Antibody Fv designs against a bacterial stress-response A/B barrel domain-containing protein

The target is a stress-response A/B barrel domain-containing protein from Bacteria.

Target sequence: MVRHVVMWRLKEDAGGKGRKEYAAMLAGELEGLGGLIPGILSIQAGVDHGCPGEGFDLVLVSDFPDWDALEAYQLHPEHERVRALVAGAAASRAVVDYQIS

Starting antibody Fv, heavy-chain and light-chain variable domains: VH: DVQLQESGPSLVKPSQTLSLTCSVTGDSISRGIWSWIRKFPGNRLEYMGYVYKGGYTYYNPSLKSRISITRDTSKNQYYLDLNSVTTEDTATYYCANGTLDYWGQGTLVTVSA VL: DIVLTQSPATLSVTPGNSVSLSCRASQSVIRYLHWYQQKSHESPRLLIKFASYLMSGIPSRFSGSGSGTDFTLSINSVETEDFGMYFCQQDDEAPPTFGGGTKLEIK

The predicted pose of the binder on its target:
């Protein structure tokens, strides 16, 4: 089982909207992929609580059966659409992919 | 079988607003991301921006003070407005879907006095 | 913006020979690198997505490889219909950007 974790820091004026509003829209789009793309074991997205300190604004945590399923997910047209939305809003991104039992 | 087609003037004077329409058939523009791209003389391509539902847009920072992309889902059309054009805005303008696998035929717009 | 540098600018080849086209990114784009063909007076045609995924309807003589900053489009046994412009494109970071292109022409 493979876990795919992505975090984004968003631009302050992302997408012509406020950063928190855009993060909430993106979180909904990311979680919606669970109903659109086969082969996802679990998918959750969260908007940062906004506590003091340096941090990211948006997180994705997703699980896949294997590395091939993760690759198929990344190639899916619905994933490409959501990636374009996130790329338009993101100032930075961090990714960790790892195998879990 | 998604088809996109650009329409609008082929000649625009400097300082005016360039306005183009993309008509889409075979899919609804109420879903997805809808893009504008331009190709300058000399084969340089530039991604201009997109429109999405809910008033969400992305504009290339190189254009953001001059560009507006809007849509009309009742007509299944989306639009490009580029303000304050100069001769450097002479290009072939394409509309395309969000994954950039369906492109219109392109329309040449010349900016000349 | 991420700069994509394509080389060579022009590649002359006799039909039947194989060629490789290079695209180098100014920073890692992971595998978010795509290849397009554009013939005279036509719209760009998507050949390869995600560095190596061959699009439906594209001949199997086309292939893509690479990750990070260095990417290659390979054409085995070039055919006369393959001559034209080839562009790489990244969408890892906004704005999406294109390479300057490689012109594939008959020798």
């Amino acid at each position: 089982m493979v876990r795919h974790v992505v975090m984004w820091r968003l631009k302050e004026d992302a997408g012509g909207k406020g950063r928190k509003e855009y993060a909430a829209m993106l979180a909904g789009e990311l979680e919606g992929l669970g109903g659109l793309i086969p082969g996802i074991l679990s998918i959750q997205a969260g908007v940062d609580h906004g506590c003091p300190g340096e941090g990211f604004d948006l997180v994705l945590v997703s699980d896949f059966p294997d590395w091939d399923a993760l690759e198929a997910y990344q190639l899916h047209p619905e994933h490409e659409r959501v990636r374009a939305l996130v790329a338009g809003a993101a100032a930075s991104r961090a990714v960790v992919d790892y195998q879990i039992s | 079988d998604v088809q996109l087609q650009e329409s609008g003037p082929s000649l625009v004077k400097p300082s005016q607003t360039l306005s183009l329409t993309c008509s889409v058939t075979g899919d609804s523009i109420s879903r997805g991301i809808w893009s504008w791209i331009r190709k300058f003389p000399g084969n340089r391509l530039e991604y201009m921006g997109y429109v999405y539902k809910g008033g969400y847009t992305y504009y290339n920072p190189s254009l953001k003070s001059r560009i507006s992309i809007t849509r009309d889902t009742s007509k299944n059309q989306y639009y490009l407005d580029l303000n304050s054009v100069t001769t450097e805005d002479t290009a072939t303008y394409y509309c395309a879907n969000g994954t950039l696998d369906y492109w219109g035929q392109g329309t040449l717009v010349t900016v000349s006095a | 913006d991420i700069v994509l540098t394509q080389s060579p600018a022009t590649l002359s080849v006799t039909p039947g020979n194989s060629v490789s086209l290079s695209c180098r990114a100014s920073q890692s784009v992971i595998r978010y690198l795509h290849w397009y063909q554009q013939k005279s007076h036509e719209s760009p045609r998507l050949l390869i997505k995600f560095a190596s995924y061959l699009m439906s309807g594209i001949p199997s003589r086309f292939s893509g490889s690479g990750s990070g900053t260095d990417f290659t489009l390979s054409i085995n046994s070039v055919e006369t219909e393959d001559f034209g412009m080839y562009f790489c494109q990244q969408d890892d970071e906004a704005p999406p950007t294109f390479g300057g292109g490689t012109k594939l022409e008959i020798k």

Every structure and every effect described here is computed by a structural model, not measured; the effects are likely, but none has been verified. Residues are numbered sequentially along each chain as shown.

The first step makes two swaps in the starting design: heavy-chain p.Tyr52Phe and light-chain p.Tyr32Phe. The predicted loss is large, and the starting design remains the current lead. Heavy-chain Tyr52, in CDR-H2, hydrogen-bonds to the target's Glu29 and Arg81 and lies against Glu29 and Leu85. Light-chain Tyr32, in CDR-L1, rests on the target's Arg83. With both changed, the model no longer settles on a reliable placement, so there are no new contacts to read. Phe keeps the ring but lacks the hydroxyl, and at position 52 that probably costs the polar link to Glu29 and Arg81. The two swaps cannot be separated.

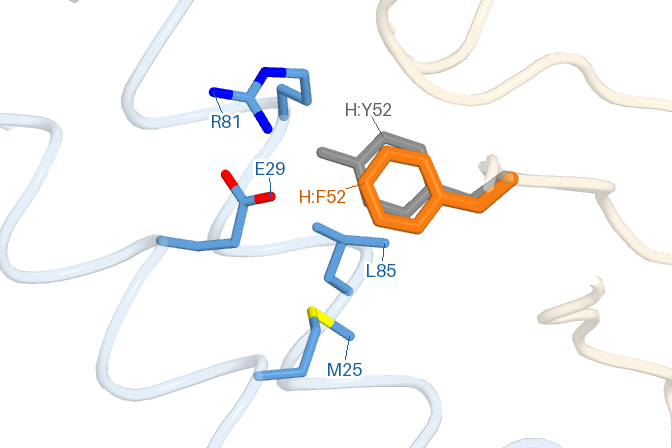
Close-up of heavy-chain p.Tyr52Phe laid onto the earlier design's pose, with the old side chain in gray, the new one in orange and the target's Met25, Glu29, Arg81 and Leu85 in blue. Dashes in these pictures mark polar contacts in a single prediction; the discussion ignores those that don't recur across predictions.

Step two pairs heavy-chain p.Tyr56Asn with light-chain p.Tyr32Arg. Together they are predicted to be very harmful, and neither is kept. Heavy-chain Tyr56, also in CDR-H2, covers the target's Lys17, Tyr22 and Met25; light-chain Tyr32 again starts out on Arg83. The binding pose becomes unreliable once more. One likely factor is charge, since the new light-chain Arg would face a target Arg, but the loss of the Tyr56 ring may matter just as much.

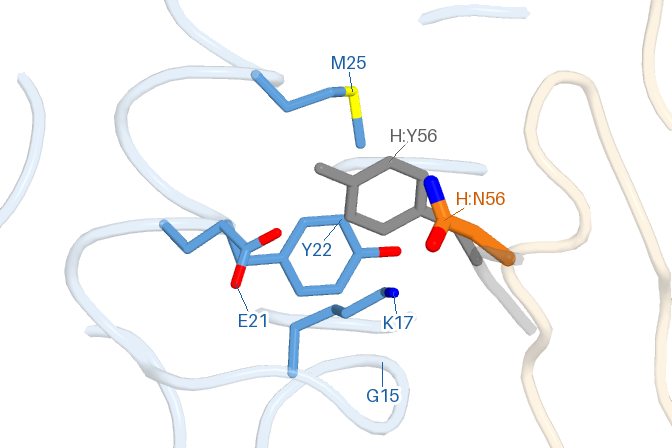
Close-up of heavy-chain p.Tyr56Asn laid onto the earlier design's pose, with the target's Gly15, Lys17, Glu21, Tyr22 and Met25.

The third step is a single swap in CDR-L3, light-chain p.Ala94Asn. Predicted affinity falls sharply, and the lead is unchanged. Ala94 makes only light contact with the target's Ala87 and Gly88, and with Asn there the model finds no dependable pose. A polar amide is probably a poor match for such a small, apolar patch, although so large a drop is more than the modest starting contact would explain.

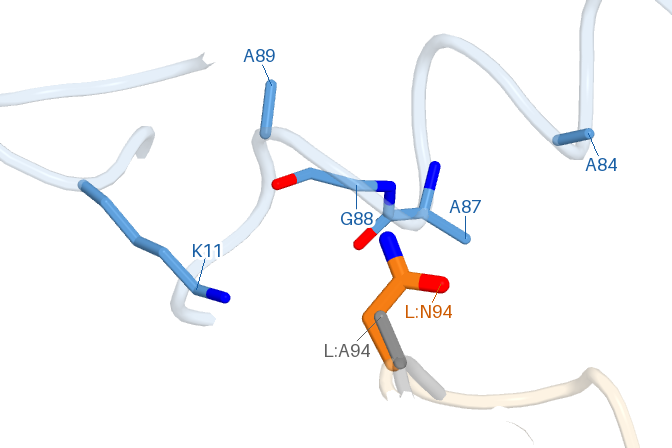
Close-up of light-chain p.Ala94Asn laid onto the earlier design's pose, with the target's Lys11, Ala84, Ala87, Gly88 and Ala89.

Step four returns to CDR-H2 with heavy-chain p.Tyr52Arg, alongside light-chain p.Tyr53Phe in CDR-L2. The modelled interaction becomes far weaker, and both swaps are dropped. Tyr52 has the same role as before, between Glu29, Arg81 and Leu85, while light-chain Tyr53 sits on the target's Leu75. No trustworthy placement survives. An Arg at position 52 could attract Glu29 but would also sit near the like-charged Arg81, which may be the problem; the part played by p.Tyr53Phe is unknown.

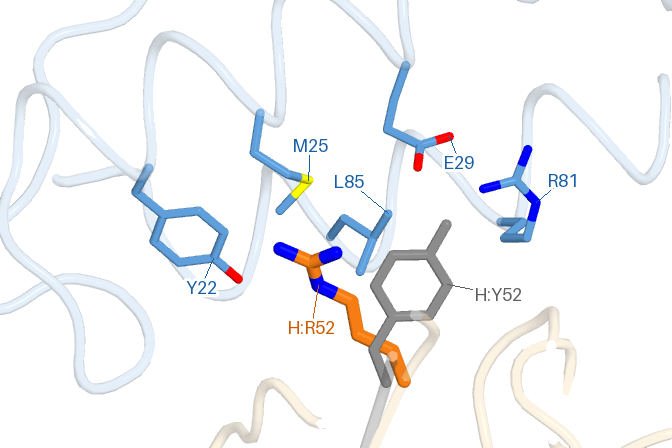
Close-up of heavy-chain p.Tyr52Arg laid onto the earlier design's pose, with the target's Tyr22, Met25, Glu29, Arg81 and Leu85.

Step five makes two heavy-chain swaps, p.Gly32Asp in CDR-H1 and p.Thr99Val in CDR-H3. The pair brings a predicted gain, and both become part of the current lead. The listed contacts hardly change: residue 32 still only brushes the target's Arg81, and residue 99 still lies against Glu80. The contacts therefore don't account for the gain. A negative charge near Arg81 is one plausible contributor, but this step cannot say which swap helps.

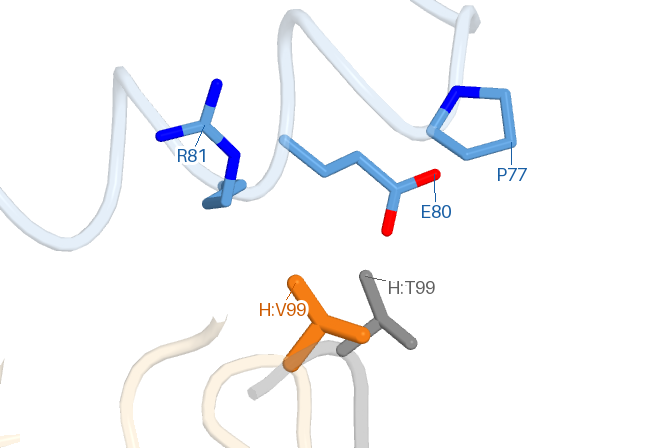
Close-up of heavy-chain p.Thr99Val, with the target's Pro77, Glu80 and Arg81.

Step six tests heavy-chain p.Tyr56Pro together with light-chain p.Ile30Gly in CDR-L1. Predicted affinity decreases, so the lead stands. Pro56 still reaches the target's Tyr22 and Met25 but loses Lys17, and Gly30 gives up the slight contact that Ile30 had with Arg93. Heavy-chain Arg31 also moves out of its uncomfortable closeness to the target's Arg81, yet that relief does not rescue the design. The smaller surface offered by Pro and Gly probably explains part of the loss.

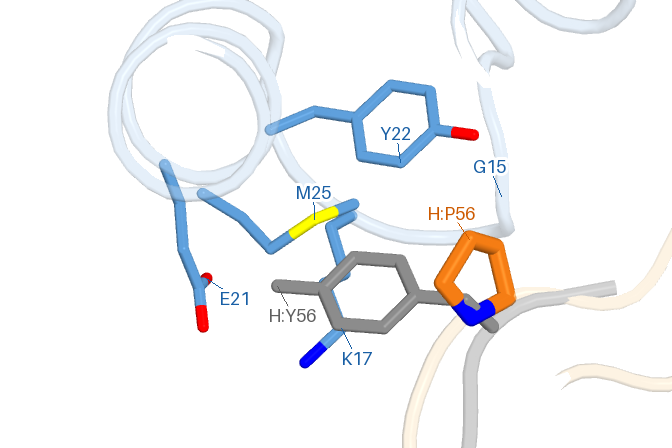
Close-up of heavy-chain p.Tyr56Pro, with the target's Gly15, Lys17, Glu21, Tyr22 and Met25.

In step seven the only swap is light-chain p.Asp92Phe, in CDR-L3. It is predicted to be severely harmful and is not kept. Asp92 forms a salt bridge with the target's Arg93; with Phe in its place, the model has no reliable pose to offer. The simplest inference is electrostatic: an acid suits a region that presents Arg83 and Arg93, and an uncharged ring cannot replace that attraction.

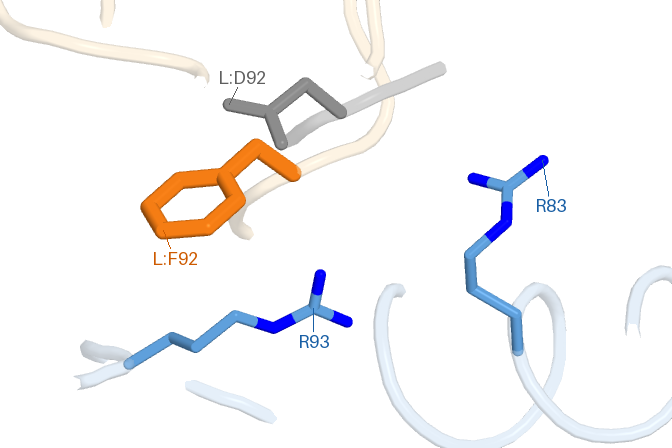
Close-up of light-chain p.Asp92Phe, with the target's Arg83 and Arg93.

Step eight changes the central CDR-H2 tyrosine on its own, heavy-chain p.Tyr52Trp. The predicted loss is large again, and Tyr52 stays. This time the pose can be read, and Trp52 touches more of the target than Tyr did: Tyr22, Met25, Leu26, Glu29 and Leu85. Neighbouring heavy-chain residues gain contacts too, including a salt bridge from Lys53 to Glu29. What disappears is the hydrogen bonding to Glu29 and Arg81, and the larger apolar surface apparently does not make up for it.

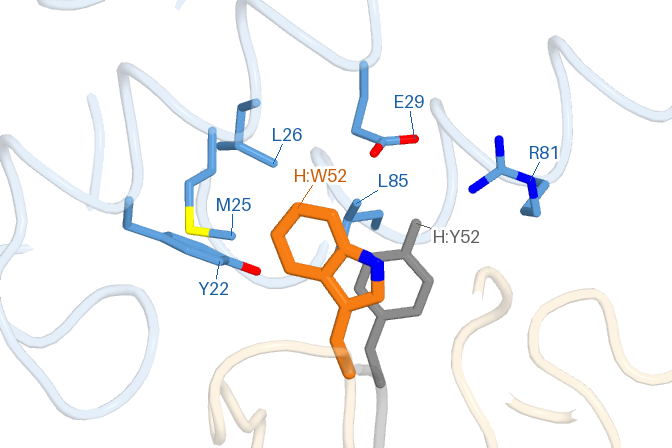
Close-up of heavy-chain p.Tyr52Trp, with the target's Tyr22, Met25, Leu26, Glu29, Arg81 and Leu85.

Step nine revisits CDR-H1 with heavy-chain p.Asp32Ser. Predicted affinity drops steeply, and Asp32 remains in the lead. Both residues make the same faint contact with the target's Arg81, so contacts alone do not explain the size of the effect. Charge is the likeliest difference: Asp can attract Arg81 at short range, whereas Ser is neutral.

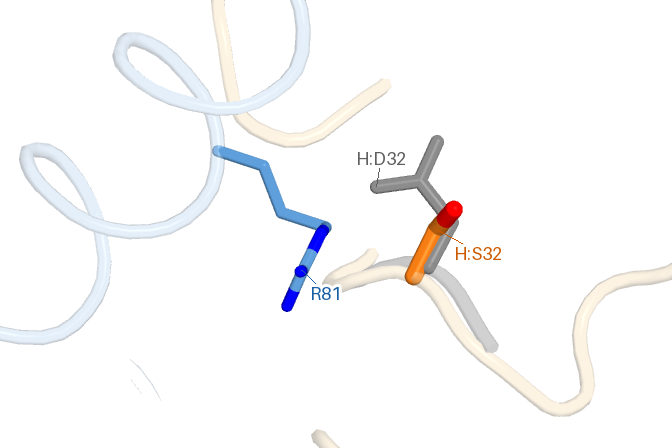
Close-up of heavy-chain p.Asp32Ser, with the target's Arg81.

Step ten combines heavy-chain p.Arg31Ser in CDR-H1 with heavy-chain p.Tyr50Phe in CDR-H2. The modelled interaction gets stronger, and both swaps join the lead. Arg31 had been close to the target's Arg81, two positive charges side by side; Ser31 leaves only a light, neutral contact. Tyr50 loses its side-chain hydrogen bond to the backbone of Leu85, but Phe50 keeps its ring against that residue. Heavy-chain Thr57 also regains a backbone-to-backbone hydrogen bond with Gly15. Relief of the charge clash is a reasonable explanation, though the swaps were not tested apart.

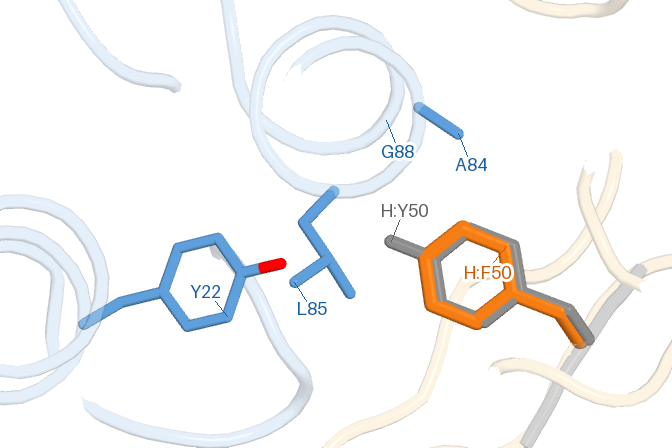
Close-up of heavy-chain p.Tyr50Phe, with the target's Tyr22, Ala84, Leu85 and Gly88.

Step eleven goes back to CDR-L3 with light-chain p.Ala94Tyr. It is predicted to be helpful, and Tyr94 enters the lead. Where Ala94 only grazed Ala87 and Gly88, Tyr94 lies firmly over Ala84, Ala87 and Gly88, and heavy-chain Tyr56 picks up contact with Glu21. Because this swap was made alone, the gain belongs to it. A broad aromatic ring probably covers the small residues of this helix far better than a methyl group can.

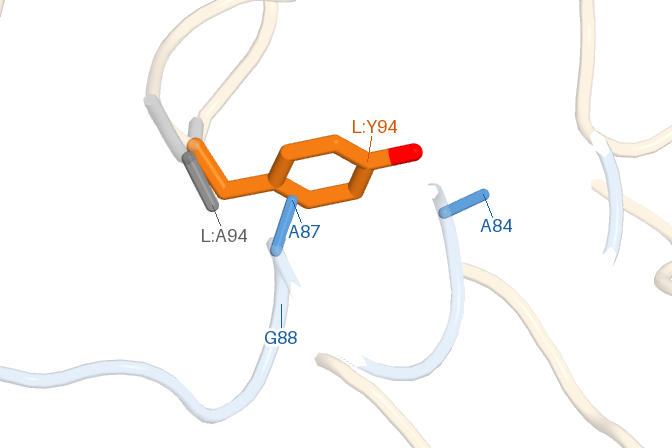
Close-up of light-chain p.Ala94Tyr, with the target's Ala84, Ala87 and Gly88.

Step twelve pairs heavy-chain p.Thr57Asp, in CDR-H2, with light-chain p.Asp92Pro. The result is a predicted loss, and neither swap is adopted. Thr57 gives up its backbone hydrogen bond with the target's Gly15, and Asp57 merely skims Tyr22. Nearby, heavy-chain Ile33 loses Ala84, Tyr52 loses Met25, and Lys53 loses its salt bridge with Glu29. In the lead, light-chain Asp92 has only weak contact with Arg83 and Ala87, and Pro92 keeps the same. The visible damage is thus on the heavy-chain side, though the removed acid may also count.

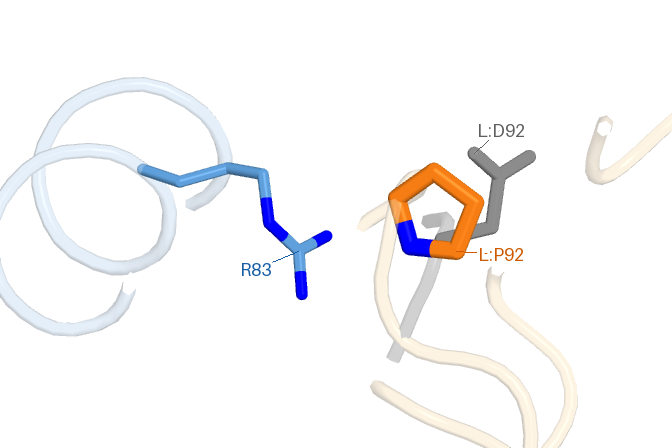
Close-up of light-chain p.Asp92Pro, with the target's Arg83.

Step thirteen is heavy-chain p.Thr57Pro alone. Predicted affinity decreases here as well, and Thr57 stays. The hydrogen bond with Gly15 vanishes, as it did with Asp, leaving a slight contact with Tyr22. Three neighbours suffer too: Tyr52 loses Met25, Lys53 loses its salt bridge with Glu29, and Gly54 loses its backbone hydrogen bond to Lys17. Losing the backbone link at 57 probably loosens this whole stretch of CDR-H2.

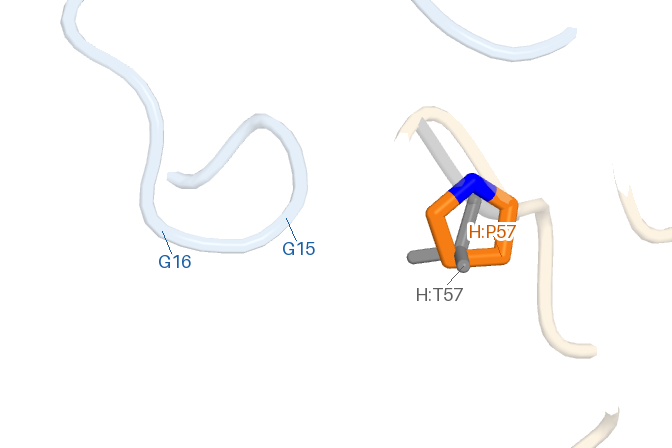
Close-up of heavy-chain p.Thr57Pro, with the target's Gly15 and Gly16.

Step fourteen changes two heavy-chain positions facing the same helix, p.Ile33Leu and p.Phe50Gln. The modelled interaction gets weaker, and the lead is retained. Leu33 keeps Ala84 and Leu85 but loses Arg81. Gln50 gains a side-chain hydrogen bond to the backbone of Ala84 but gives up the ring's contact with Leu85. Farther along, Tyr56 loses Glu21 and Thr57 loses Gly15. Swapping an apolar ring for a polar amide beside Leu85 is a likely cost, but p.Ile33Leu may share the blame.

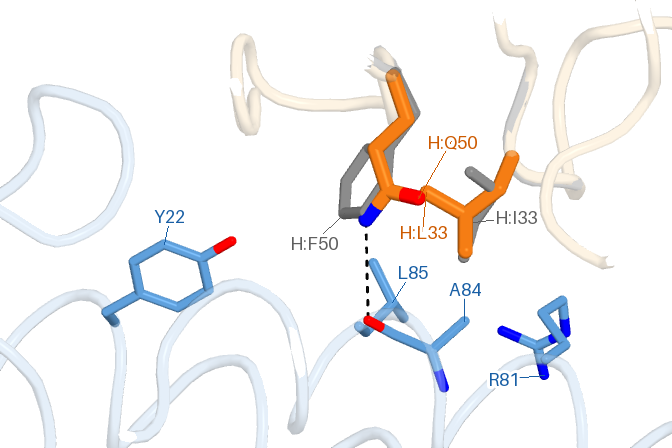
Close-up of heavy-chain p.Ile33Leu and p.Phe50Gln, with the target's Tyr22, Arg81, Ala84 and Leu85.

Step fifteen tries light-chain p.Phe50Gln in CDR-L2. It is predicted to be harmless, with affinity essentially unchanged, and the lead keeps Phe50. Phe rests on the target's Leu75 and Glu80. Gln still covers Leu75 and adds side-chain hydrogen bonds to Glu80 and to the backbone of Gln74, while light-chain Lys49 also gains contacts with Leu75 and Glu80. The new polar contacts may simply balance the lost aromatic surface.

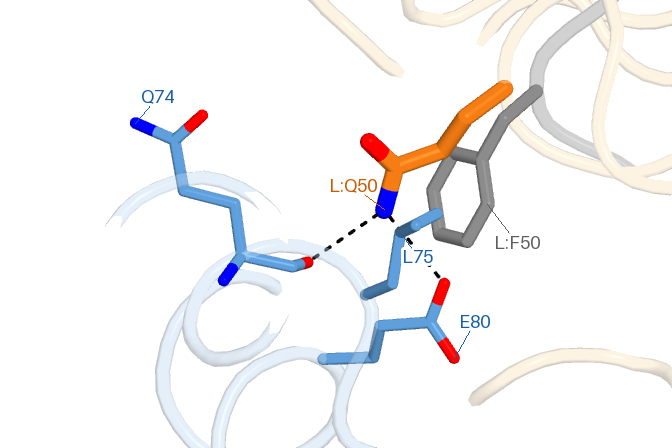
Close-up of light-chain p.Phe50Gln, with the target's Gln74, Leu75 and Glu80.

Step sixteen joins heavy-chain p.Tyr56Leu to light-chain p.Arg31Lys in CDR-L1. The outcome is a predicted loss, and neither swap is kept. In the lead, Tyr56 spans Gly15, Lys17, Glu21, Tyr22 and Met25 and hydrogen-bonds to Glu21; Leu56 holds only Tyr22 and Met25. Light-chain Lys31 loses the salt bridge that Arg31 makes with the target's Glu71, despite having the same charge. Leu's smaller, wholly apolar side chain probably accounts for the narrower contact at 56, but the two losses cannot be weighed separately.

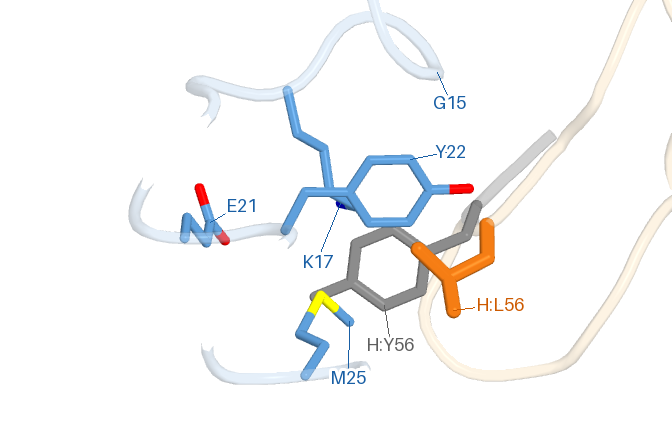
Close-up of heavy-chain p.Tyr56Leu, with the target's Gly15, Lys17, Glu21, Tyr22 and Met25.

The best design overall is therefore the lead from step eleven. It carries heavy-chain p.Arg31Ser, p.Gly32Asp, p.Tyr50Phe and p.Thr99Val and light-chain p.Ala94Tyr, and its predicted affinity is far higher than that of the starting design.

Final design, heavy-chain and light-chain variable domains: VH: DVQLQESGPSLVKPSQTLSLTCSVTGDSISSDIWSWIRKFPGNRLEYMGFVYKGGYTYYNPSLKSRISITRDTSKNQYYLDLNSVTTEDTATYYCANGVLDYWGQGTLVTVSA VL: DIVLTQSPATLSVTPGNSVSLSCRASQSVIRYLHWYQQKSHESPRLLIKFASYLMSGIPSRFSGSGSGTDFTLSINSVETEDFGMYFCQQDDEYPPTFGGGTKLEIK

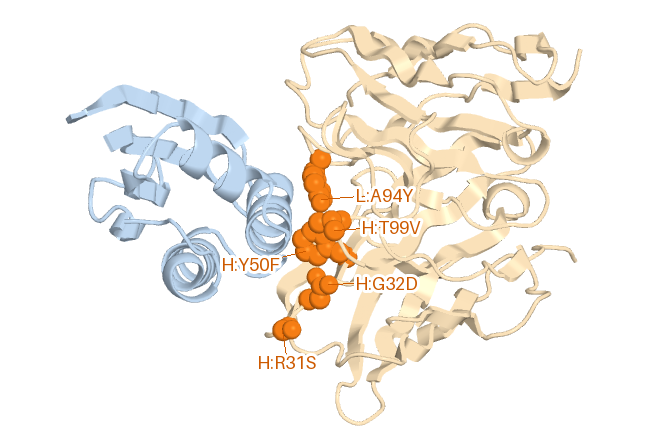
The whole final complex, with the target in pale blue, the binder in pale orange and the side chains that differ from the start as orange spheres.

What this target wants, as far as the predictions show, is a CDR-H2 that combines aromatic rings with polar reach. They favor Tyr at heavy-chain 52, where it meets Glu29, Arg81 and Leu85: Trp alone is badly unfavorable, and Phe and Arg fare no better in paired swaps. Tyr also looks best at heavy-chain 56, over Tyr22 and Met25, though Asn, Pro and Leu were each tested with a second swap. Thr57 is worth keeping for its backbone bond with Gly15. An apolar ring at heavy-chain 50 seems to suit Leu85, with less certainty.

Around the target's Arg81, the predictions favor an acid at heavy-chain 32 and, more tentatively, no positive charge at 31. On the light chain, they favor a large aromatic residue at 94 over Ala84, Ala87 and Gly88, and not a small polar one. An acid at 92 looks valuable near the target's arginines, while position 50 tolerates either Phe or Gln. Light-chain Arg31, facing Glu71, and Tyr32, on Arg83, are sensible to keep, but only paired swaps speak for them. Heavy-chain Lys53, which pairs with Glu29, and light-chain Asp91, which pairs with Arg83, fit the same charge pattern but were never varied. Above all, added contact area does not make up for lost polar partners at heavy-chain 52.